# Redesigning a minibinder against a Calx-beta domain-containing protein

The target was a Calx-beta domain-containing protein from Flavobacteriaceae, and the sequence used may represent a single domain of it.

Target sequence: MRKTYRYRDLDFPVDDATEVKLTVEFLSDGGIAETLIYRSIGNNPKISDSGTELIGTGAELRGKITICITEATNSNLNEDEIRVRYLLNDTLMVEHHNLKSEEINPTIILFLKFPMP

The starting binder was a helical miniprotein of 94 residues.

Starting sequence: SEEELRRAIQSFQDQMLRLLLSTSRDRKERLGLTNSKLTEAILRRLFREQAAEAVAAAPPDATRRELEHRVIDVFNALFEAMVEQSARELAERQ

Predicted structure:
């Protein structure tokens, strides 16, 4: 039903003690987005539309994979696309873009890893 | 070493399964689907079987990244199946 857009091989090198914050920037004015952040251990933070969540330290995240899943839509008749940006500590990781003609209700999945610098 | 690679891929499979089950749990809770037929036990069995098969089918010189991609493909297929099943169950309630 919904088309799923997947982004693999997203490495964010980070020191053990450094806190990692995920920022989602939902750039579609007439839409909604909900992002769930799945860690191997711990709770699953949620971001509505745009926002920033602390997802852990380098030590907590290392050796594990983190999955970020966004379900979005844009019902604004004056917009023809859905755009979402994902940043880790102000570093742009993904700039997602799809046409509404391709999918008006996209699911976007990021597979994140946190290696040593 | 071959043993280190095998352990790393097994650990990766375990992590991906845990994440798949977490997504299933969250989706069922959000949609109010307490009696879904696609249970965690079924997802666990399917994931373990399909991930092991995908890894075993890899060429003998497959890299760790290539093996991880095969496991991710299994995660993606089962995620889509879970989404489709939950949509069918929601429609049947209405």
């Amino acid at each position: 039903m919904r088309k799923t857009y997947r982004y693999r091989d997203l490495d964010f090198p980070v020191d053990d003690a450094t806190e990692v914050k995920l920022t989602v920037e939902f750039l579609s004015d007439g839409g909604i987005a909900e992002t769930l952040i799945y860690r191997s251990i711990g709770n699953n933070p949620k971001i509505s539309d745009s926002g920033t969540e602390l997802i852990g330290t380098g030590a907590e995240l290392r050796g594990k994979i983190t999955i970020c899943i966004t379900e979005a839509t844009n019902s604004n008749l004056n917009e023809d696309e859905i755009r979402v940006r994902y940043l880790l500590n102000d570093t742009l990781m993904v700039e997602h873009h799809n046409l509404k003609s391709e999918e008006i209700n996209p699911t976007i999945i990021l597979f994140l890893k946190f290696p040593m610098p | 070493s071959e043993e280190e690679l095998r352990r790393a891929i097994q650990s990766f499979q375990d992590q991906m399964l845990r994440l798949l089950l977490s997504t299933s749990r969250d989706r069922k809770e959000r949609l109010g689907l307490t009696n879904s037929k696609l249970t965690e036990a079924i997802l666990r069995r399917l994931f373990r079987e399909q991930a092991a098969e995908a890894v075993a089918a890899a060429p003998p010189d497959a890299t760790r990244r290539e093996l991880e991609h095969r496991v991710i493909d299994v995660f993606n297929a089962l995620f889509e199946a879970m989404v489709e099943q939950s949509a069918r169950e929601l429609a049947e309630r209405q």

The site lay across the target's strands and adjoining loops. It combined a nonpolar surface, formed by target Y38, I65, I67, I69, I109 and F111, with charged groups that included target R6, R8, D9, E71 and K113. The binder presented its first and third helices to this surface.

All structures and effects described here were computed, not measured. Each candidate was compared with the parent sequence, meaning the best design up to that point. Residues belong to the binder unless marked as the target's.

## Candidate 1: T39P

The replacement T39P was expected to make little difference. Position 39 lay in a loop, where neither threonine nor proline kept a steady contact with the target. Elsewhere, M16 lost its packing against target I67, and I72 against target R8, at no evident cost. Proline restricts the backbone, which a loop outside the interface could presumably accommodate. The parent sequence was retained.

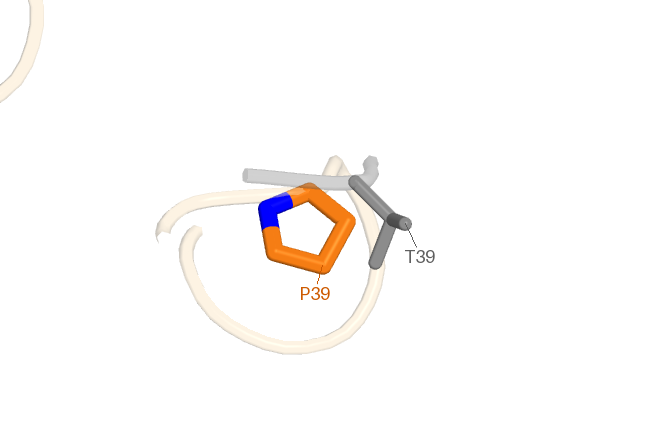
T39P is shown with the old side chain in gray and the new one in orange, while target residues, blue in these close-ups, are here too distant to be drawn. In every panel, a dashed line is a polar contact in that particular model; only those that persist from model to model count as bonds in the text.

## Candidate 2: M16L

M16L was expected neither to help nor to hurt, and it was not adopted. In helix 1, methionine had rested against target I65, I67 and F111. Leucine, also nonpolar but shorter and branched, only grazed them, and I72 again drew away from target R8. This part of the interface apparently tolerated somewhat looser packing.

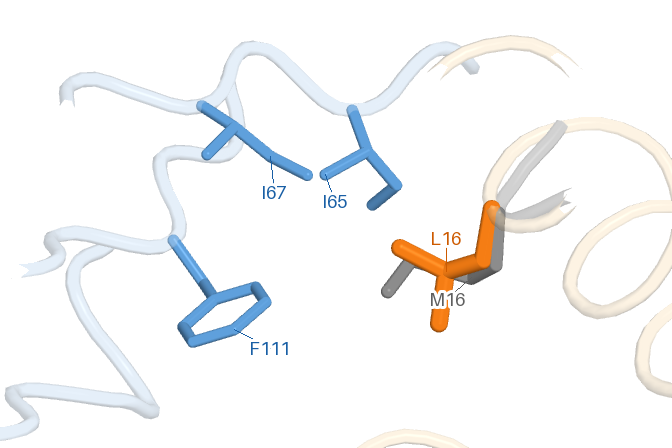
M16L is shown beside target I65, I67 and F111.

## Candidate 3: L19M+I72P

Together, L19M+I72P were expected to hurt severely. L19 in helix 1 had nestled among target Y38, R39, I65 and I67, while I72 in helix 3 had met target R8 and F111. The candidate could not be placed reliably on the target, so its new contacts were unknown. Proline lacks the amide hydrogen needed for helical hydrogen bonding, making I72P the likelier cause, although the two effects could not be separated. Both replacements were discarded.

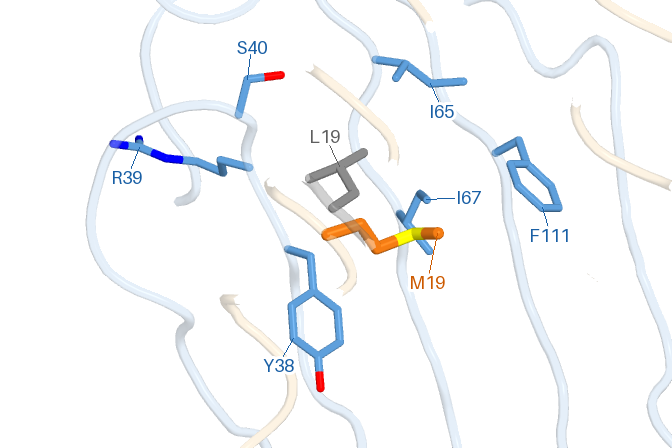
L19M, laid onto the parent's pose, is shown among target Y38, R39, S40, I65, I67 and F111.

## Candidate 4: F12Y

F12Y was expected to hurt greatly and was rejected. The phenylalanine in helix 1 had lain against target I65, whereas the tyrosine version had no dependable binding arrangement. The residues differ by just a hydroxyl group. One interpretation is that this group lacked room or a hydrogen-bonding partner beside the nonpolar isoleucine, but no trustworthy structure was available to confirm it.

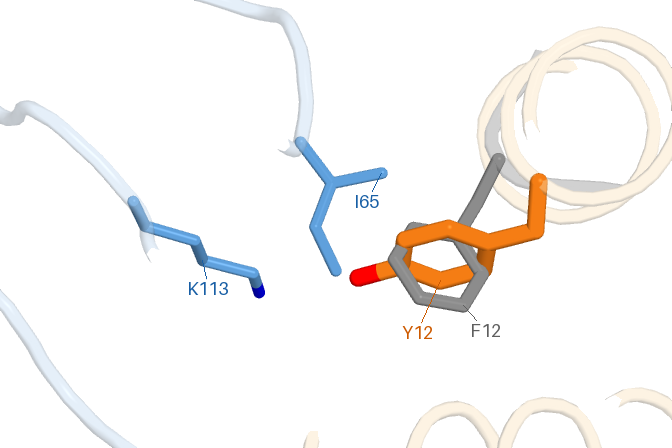
F12Y, superimposed on the parent's pose, appears with target I65 and K113.

## Candidate 5: R18K

No appreciable change was expected from R18K. The arginine in helix 1 had only brushed target S40; lysine kept the positive charge and formed a hydrogen bond to that residue's backbone. The contact between I72 and target R8 disappeared. An exposed hydrogen bond competes with water, which may explain why the new one brought no advantage. The parent sequence kept R18.

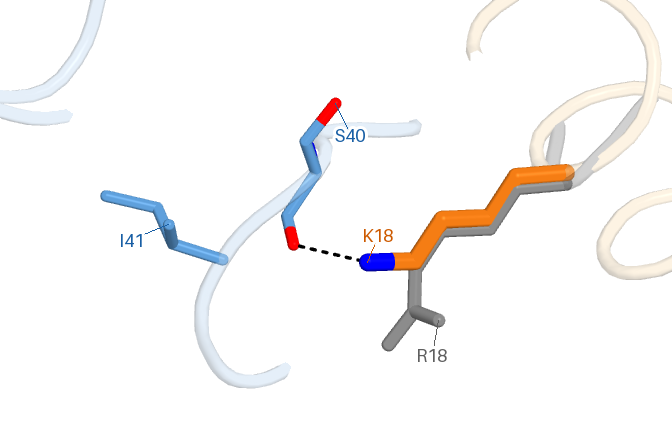
R18K is shown next to target S40 and I41.

## Candidate 6: H69N+F79Y

The pair H69N+F79Y was expected to help greatly. Both positions lay in helix 3. H69 had packed against target R8 and D9 and formed a hydrogen bond to D9. The smaller asparagine kept that bond and the packing against R8, and added a backbone hydrogen bond with R8. Farther along, F79 had covered target I69, T107 and I109, of which tyrosine retained the two isoleucines.

Elsewhere, N76 gained contact with target F111, I72 lost target R8, and R65 approached the like charge of target K113. Asparagine may have fitted the charged loop better, and tyrosine may have suited a partly exposed position, but neither replacement was tested alone. This candidate became the parent sequence.

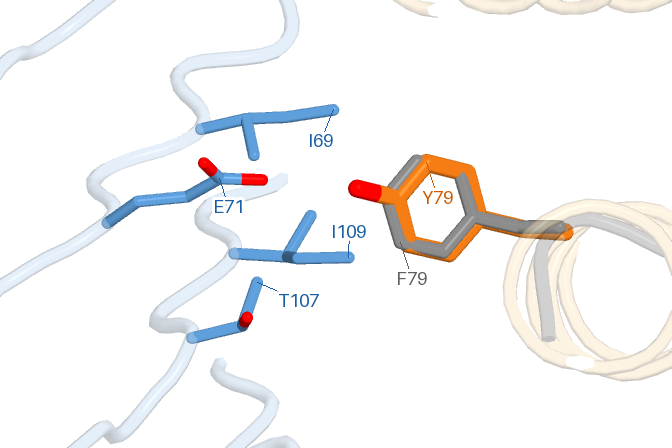
F79Y is shown with target I69, E71, T107 and I109.

## Candidate 7: S22E

With S22E, the expected effect was neutral. Glutamate preserved the serine's contact with target Y38 and reached from helix 1 to form a hydrogen bond with target N44. R18 and T23 gained packing against target S40 and I69, respectively, while L19 lost target R39 and N69 lost its backbone bond with target R8. These gains and losses may have offset each other, and the replacement was not carried forward.

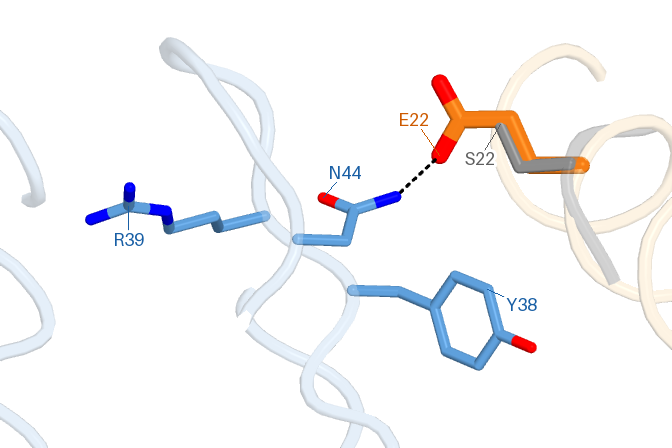
S22E is shown near target Y38, R39 and N44.

## Candidate 8: T23Y+R27Y

T23Y+R27Y was expected to hurt, so the parent sequence stood. In helix 1, T23 had touched target Y38; tyrosine also reached target I69 and formed a hydrogen bond to target E71. One turn away, R27 had made a salt bridge with E71, which its tyrosine replacement scarcely touched. L19, N76 and Y79 also lost contact with target R39, F111 and I69, respectively. The missing charge pair may have outweighed the added packing, or the neighboring rings may have been too bulky.

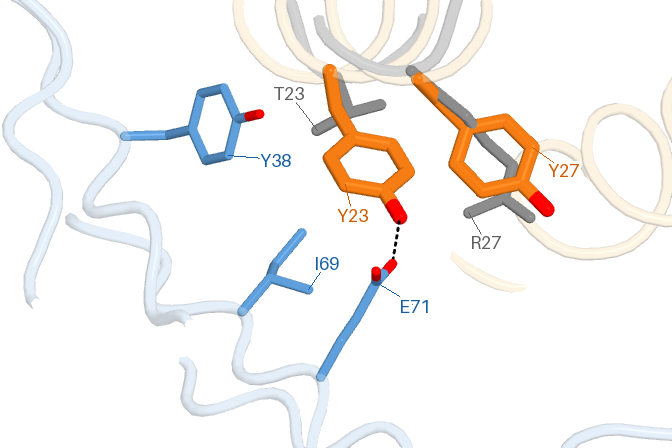
T23Y+R27Y is shown facing target Y38, I69 and E71.

## Candidate 9: Q50L+N69H

Combining Q50L+N69H was expected to hurt badly, and neither was kept. Position 50, in helix 2, had no lasting target contact with either side chain. The restored histidine packed against target R8 and D9 and retained the hydrogen bond to D9, but lacked the backbone bond with R8. I72 regained target R8 and R65 moved away from target K113, while S22 lost target Y38 and R30 lost its salt bridge with target E71.

The result was consistent with asparagine having contributed to the gain in candidate 6. It did not prove this, because Q50L could have affected the binder's own fold.

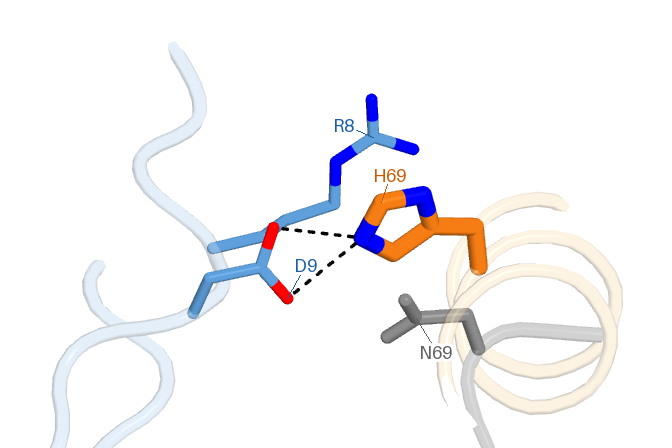
N69H is shown against target R8 and D9.

## Candidate 10: R27Q+E68W

The replacements R27Q+E68W were expected to hurt substantially. R27 in helix 1 had formed a salt bridge with target E71, and E68 in helix 3 had formed one with target K113. Neutral glutamine and bulky tryptophan could supply neither charge, and no convincing complex emerged. Losing charge complementarity on both helices was a plausible cause, though each replacement's share was unknown. The candidate was set aside.

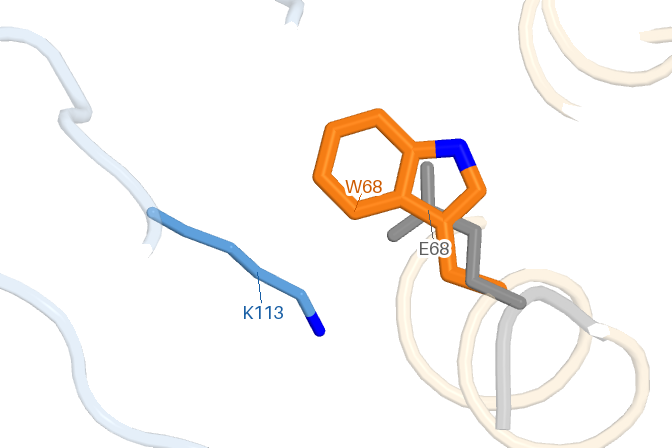
E68W is shown beside target K113.

## Candidate 11: E68K

On its own, E68K was expected to hurt severely. It put a positive charge where glutamate had paired with target K113, and the binder's position on the target became uncertain. Repulsion between the lysines was a reasonable inference, especially with R65 already nearby. This single replacement isolated position 68 as sensitive, although it could not distinguish lost attraction from added repulsion. E68 remained in the parent sequence.

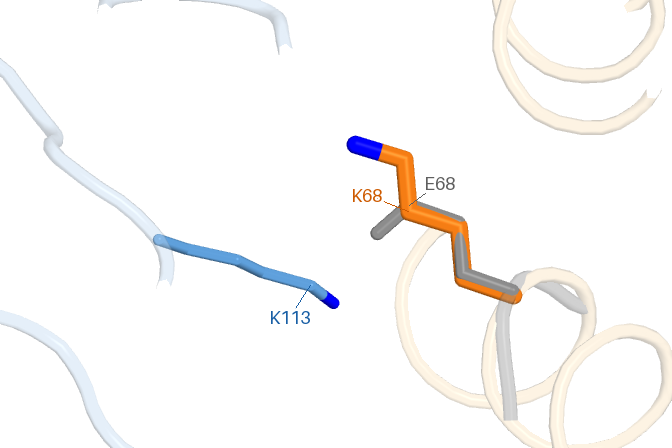
E68K, placed on the parent's pose, is shown with target K113.

## Candidate 12: R27E+E84P

R27E+E84P was expected to hurt considerably and was dropped. At position 27, the salt bridge with target E71 gave way to a close approach of negative charges. In helix 3, E84 had touched target M1, whereas proline made no consistent contact. L19 also lost target R39. New contacts of T23, N76 and Y79 with target I69, R6 and T107, respectively, did not compensate. Repulsion, helix distortion or both could have been responsible.

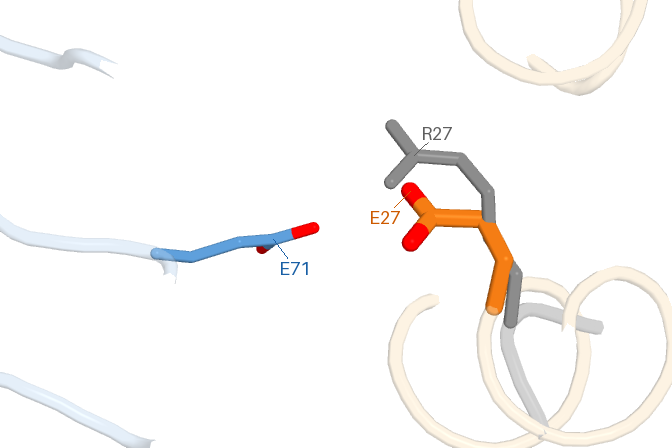
R27E is shown opposite target E71.

## Candidate 13: Q15R+E84D

Q15R+E84D was expected to hurt markedly, leaving the parent sequence unchanged. From helix 1, Q15 had formed hydrogen bonds with target S40 and the backbone of target G63 and I65, while resting against target K64. E84 had contacted only target M1. The candidate yielded no reliable pose. Glutamine both donates and accepts hydrogen bonds, whereas the longer arginine side chain only donates and would bring positive charge near K64. Q15R was therefore the stronger suspect, although aspartate is also less favorable in a helix than glutamate.

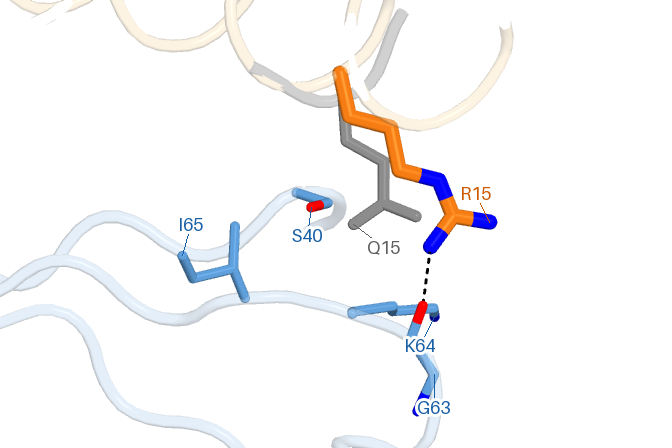
Q15R is shown among target S40, G63, K64 and I65.

## Candidate 14: L19P+R30I

For L19P+R30I, the expectation was that it would hurt greatly. In this parent sequence, L19 had packed against target Y38, R39 and I67, and R30 had formed a salt bridge with target E71. No credible arrangement was obtained after the change. Proline probably disturbed helix 1 at a central contact, while isoleucine could not pair with the glutamate's charge. Either might have sufficed, and both were rejected.

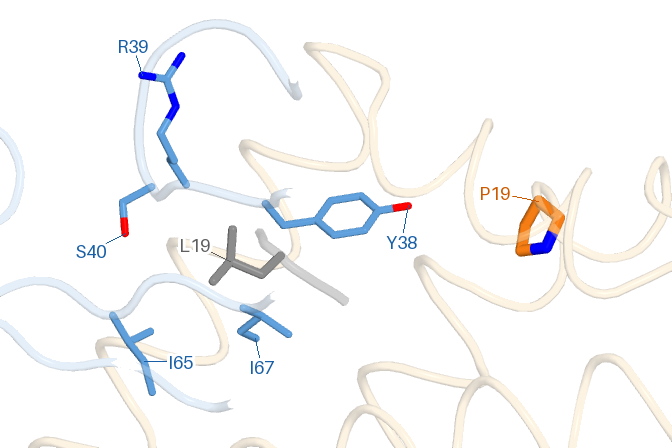
L19P, overlaid on the parent's pose, is shown with target Y38, R39, S40, I65 and I67.

## Candidate 15: T23I

The replacement T23I was expected to help. Threonine had packed against target Y38; isoleucine kept that contact and extended to target I69. Both residues branch near the backbone, but isoleucine offers a larger, wholly nonpolar side chain, which probably suited these neighbors better. Unlike candidate 8, this one reached I69 with modest bulk and with R27 intact.

The gain came although N69 lost its backbone bond with target R8, and N76 and Y79 lost contact with target F111 and I69, respectively. That backbone bond was thus apparently dispensable. T23I was carried into the parent sequence.

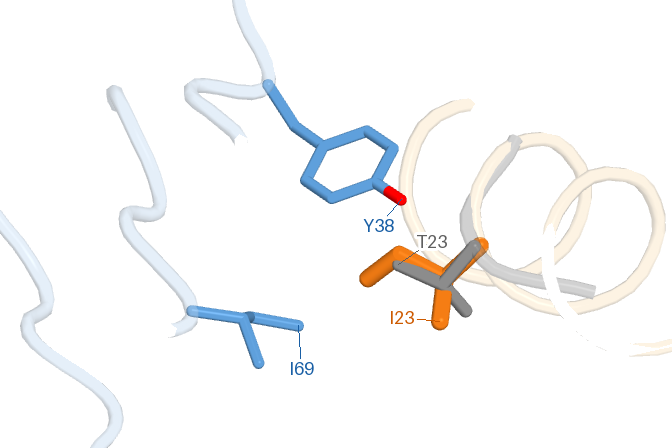
T23I is shown with target Y38 and I69.

## Candidate 16: L19F+D73P

L19F+D73P was expected to hurt severely and was not adopted. Phenylalanine met the same target residues as leucine: Y38, R39, I65 and I67. In helix 3, however, proline abolished the salt bridge between D73 and target R8. S22 lost a hydrogen bond to target N44, while Y79 and E84 gained contact with target T107 and M1, respectively. The lost charge pair and a strained helix offered the simplest explanation, though crowding by phenylalanine could not be excluded.

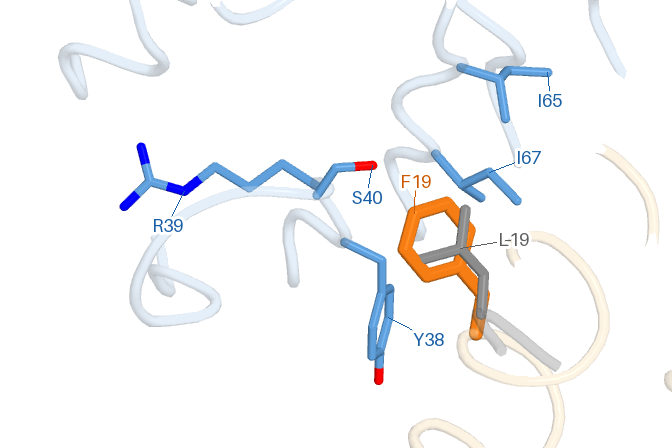
L19F is shown among target Y38, R39, S40, I65 and I67.

## The final design

The best design was candidate 15, which carried T23I+H69N+F79Y. It was predicted to be far better than the starting binder, and its interface was modelled with confidence.

Final sequence: SEEELRRAIQSFQDQMLRLLLSISRDRKERLGLTNSKLTEAILRRLFREQAAEAVAAAPPDATRRELENRVIDVFNALYEAMVEQSARELAERQ

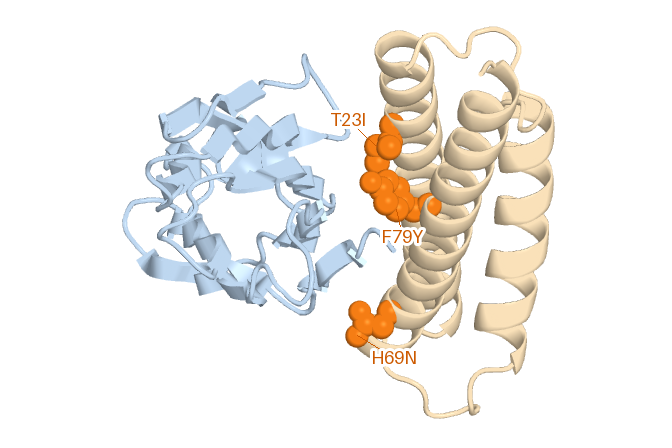
The whole final complex is shown with the target in pale blue, the binder in pale orange and the side chains that differ from the start as orange spheres.

## What this target wants from a binder

The predictions favored nonpolar side chains over the target's exposed isoleucines and aromatic rings. On helix 1, these were phenylalanine at 12, methionine or leucine at 16, leucine at 19 and isoleucine at 23, the last bridging target Y38 and I69. On helix 3, I72 and F75 covered target F111. N69 and Y79 were favored as a pair, facing the target's R8 and D9 loop and its I109, respectively.

Around this core, the predictions favored matched polar partners: Q15 against the target backbone at G63 and I65, R27 and R30 against target E71, and E68 against target K113. The final model also paired R65 with target D9 and D11, D73 with target R8, N76 and E80 with target R6, and D26 with target Y38, although these pairings were not tested individually.

The clearest replacements to avoid were tyrosine at 12 and lysine at 68. Every candidate that removed a salt-bridging charge or put proline in a helix also fared worse, though most carried a second replacement. Extra hydrogen bonds from positions 18 and 22 offered no predicted benefit, whereas a modest extension of nonpolar packing at position 23 did.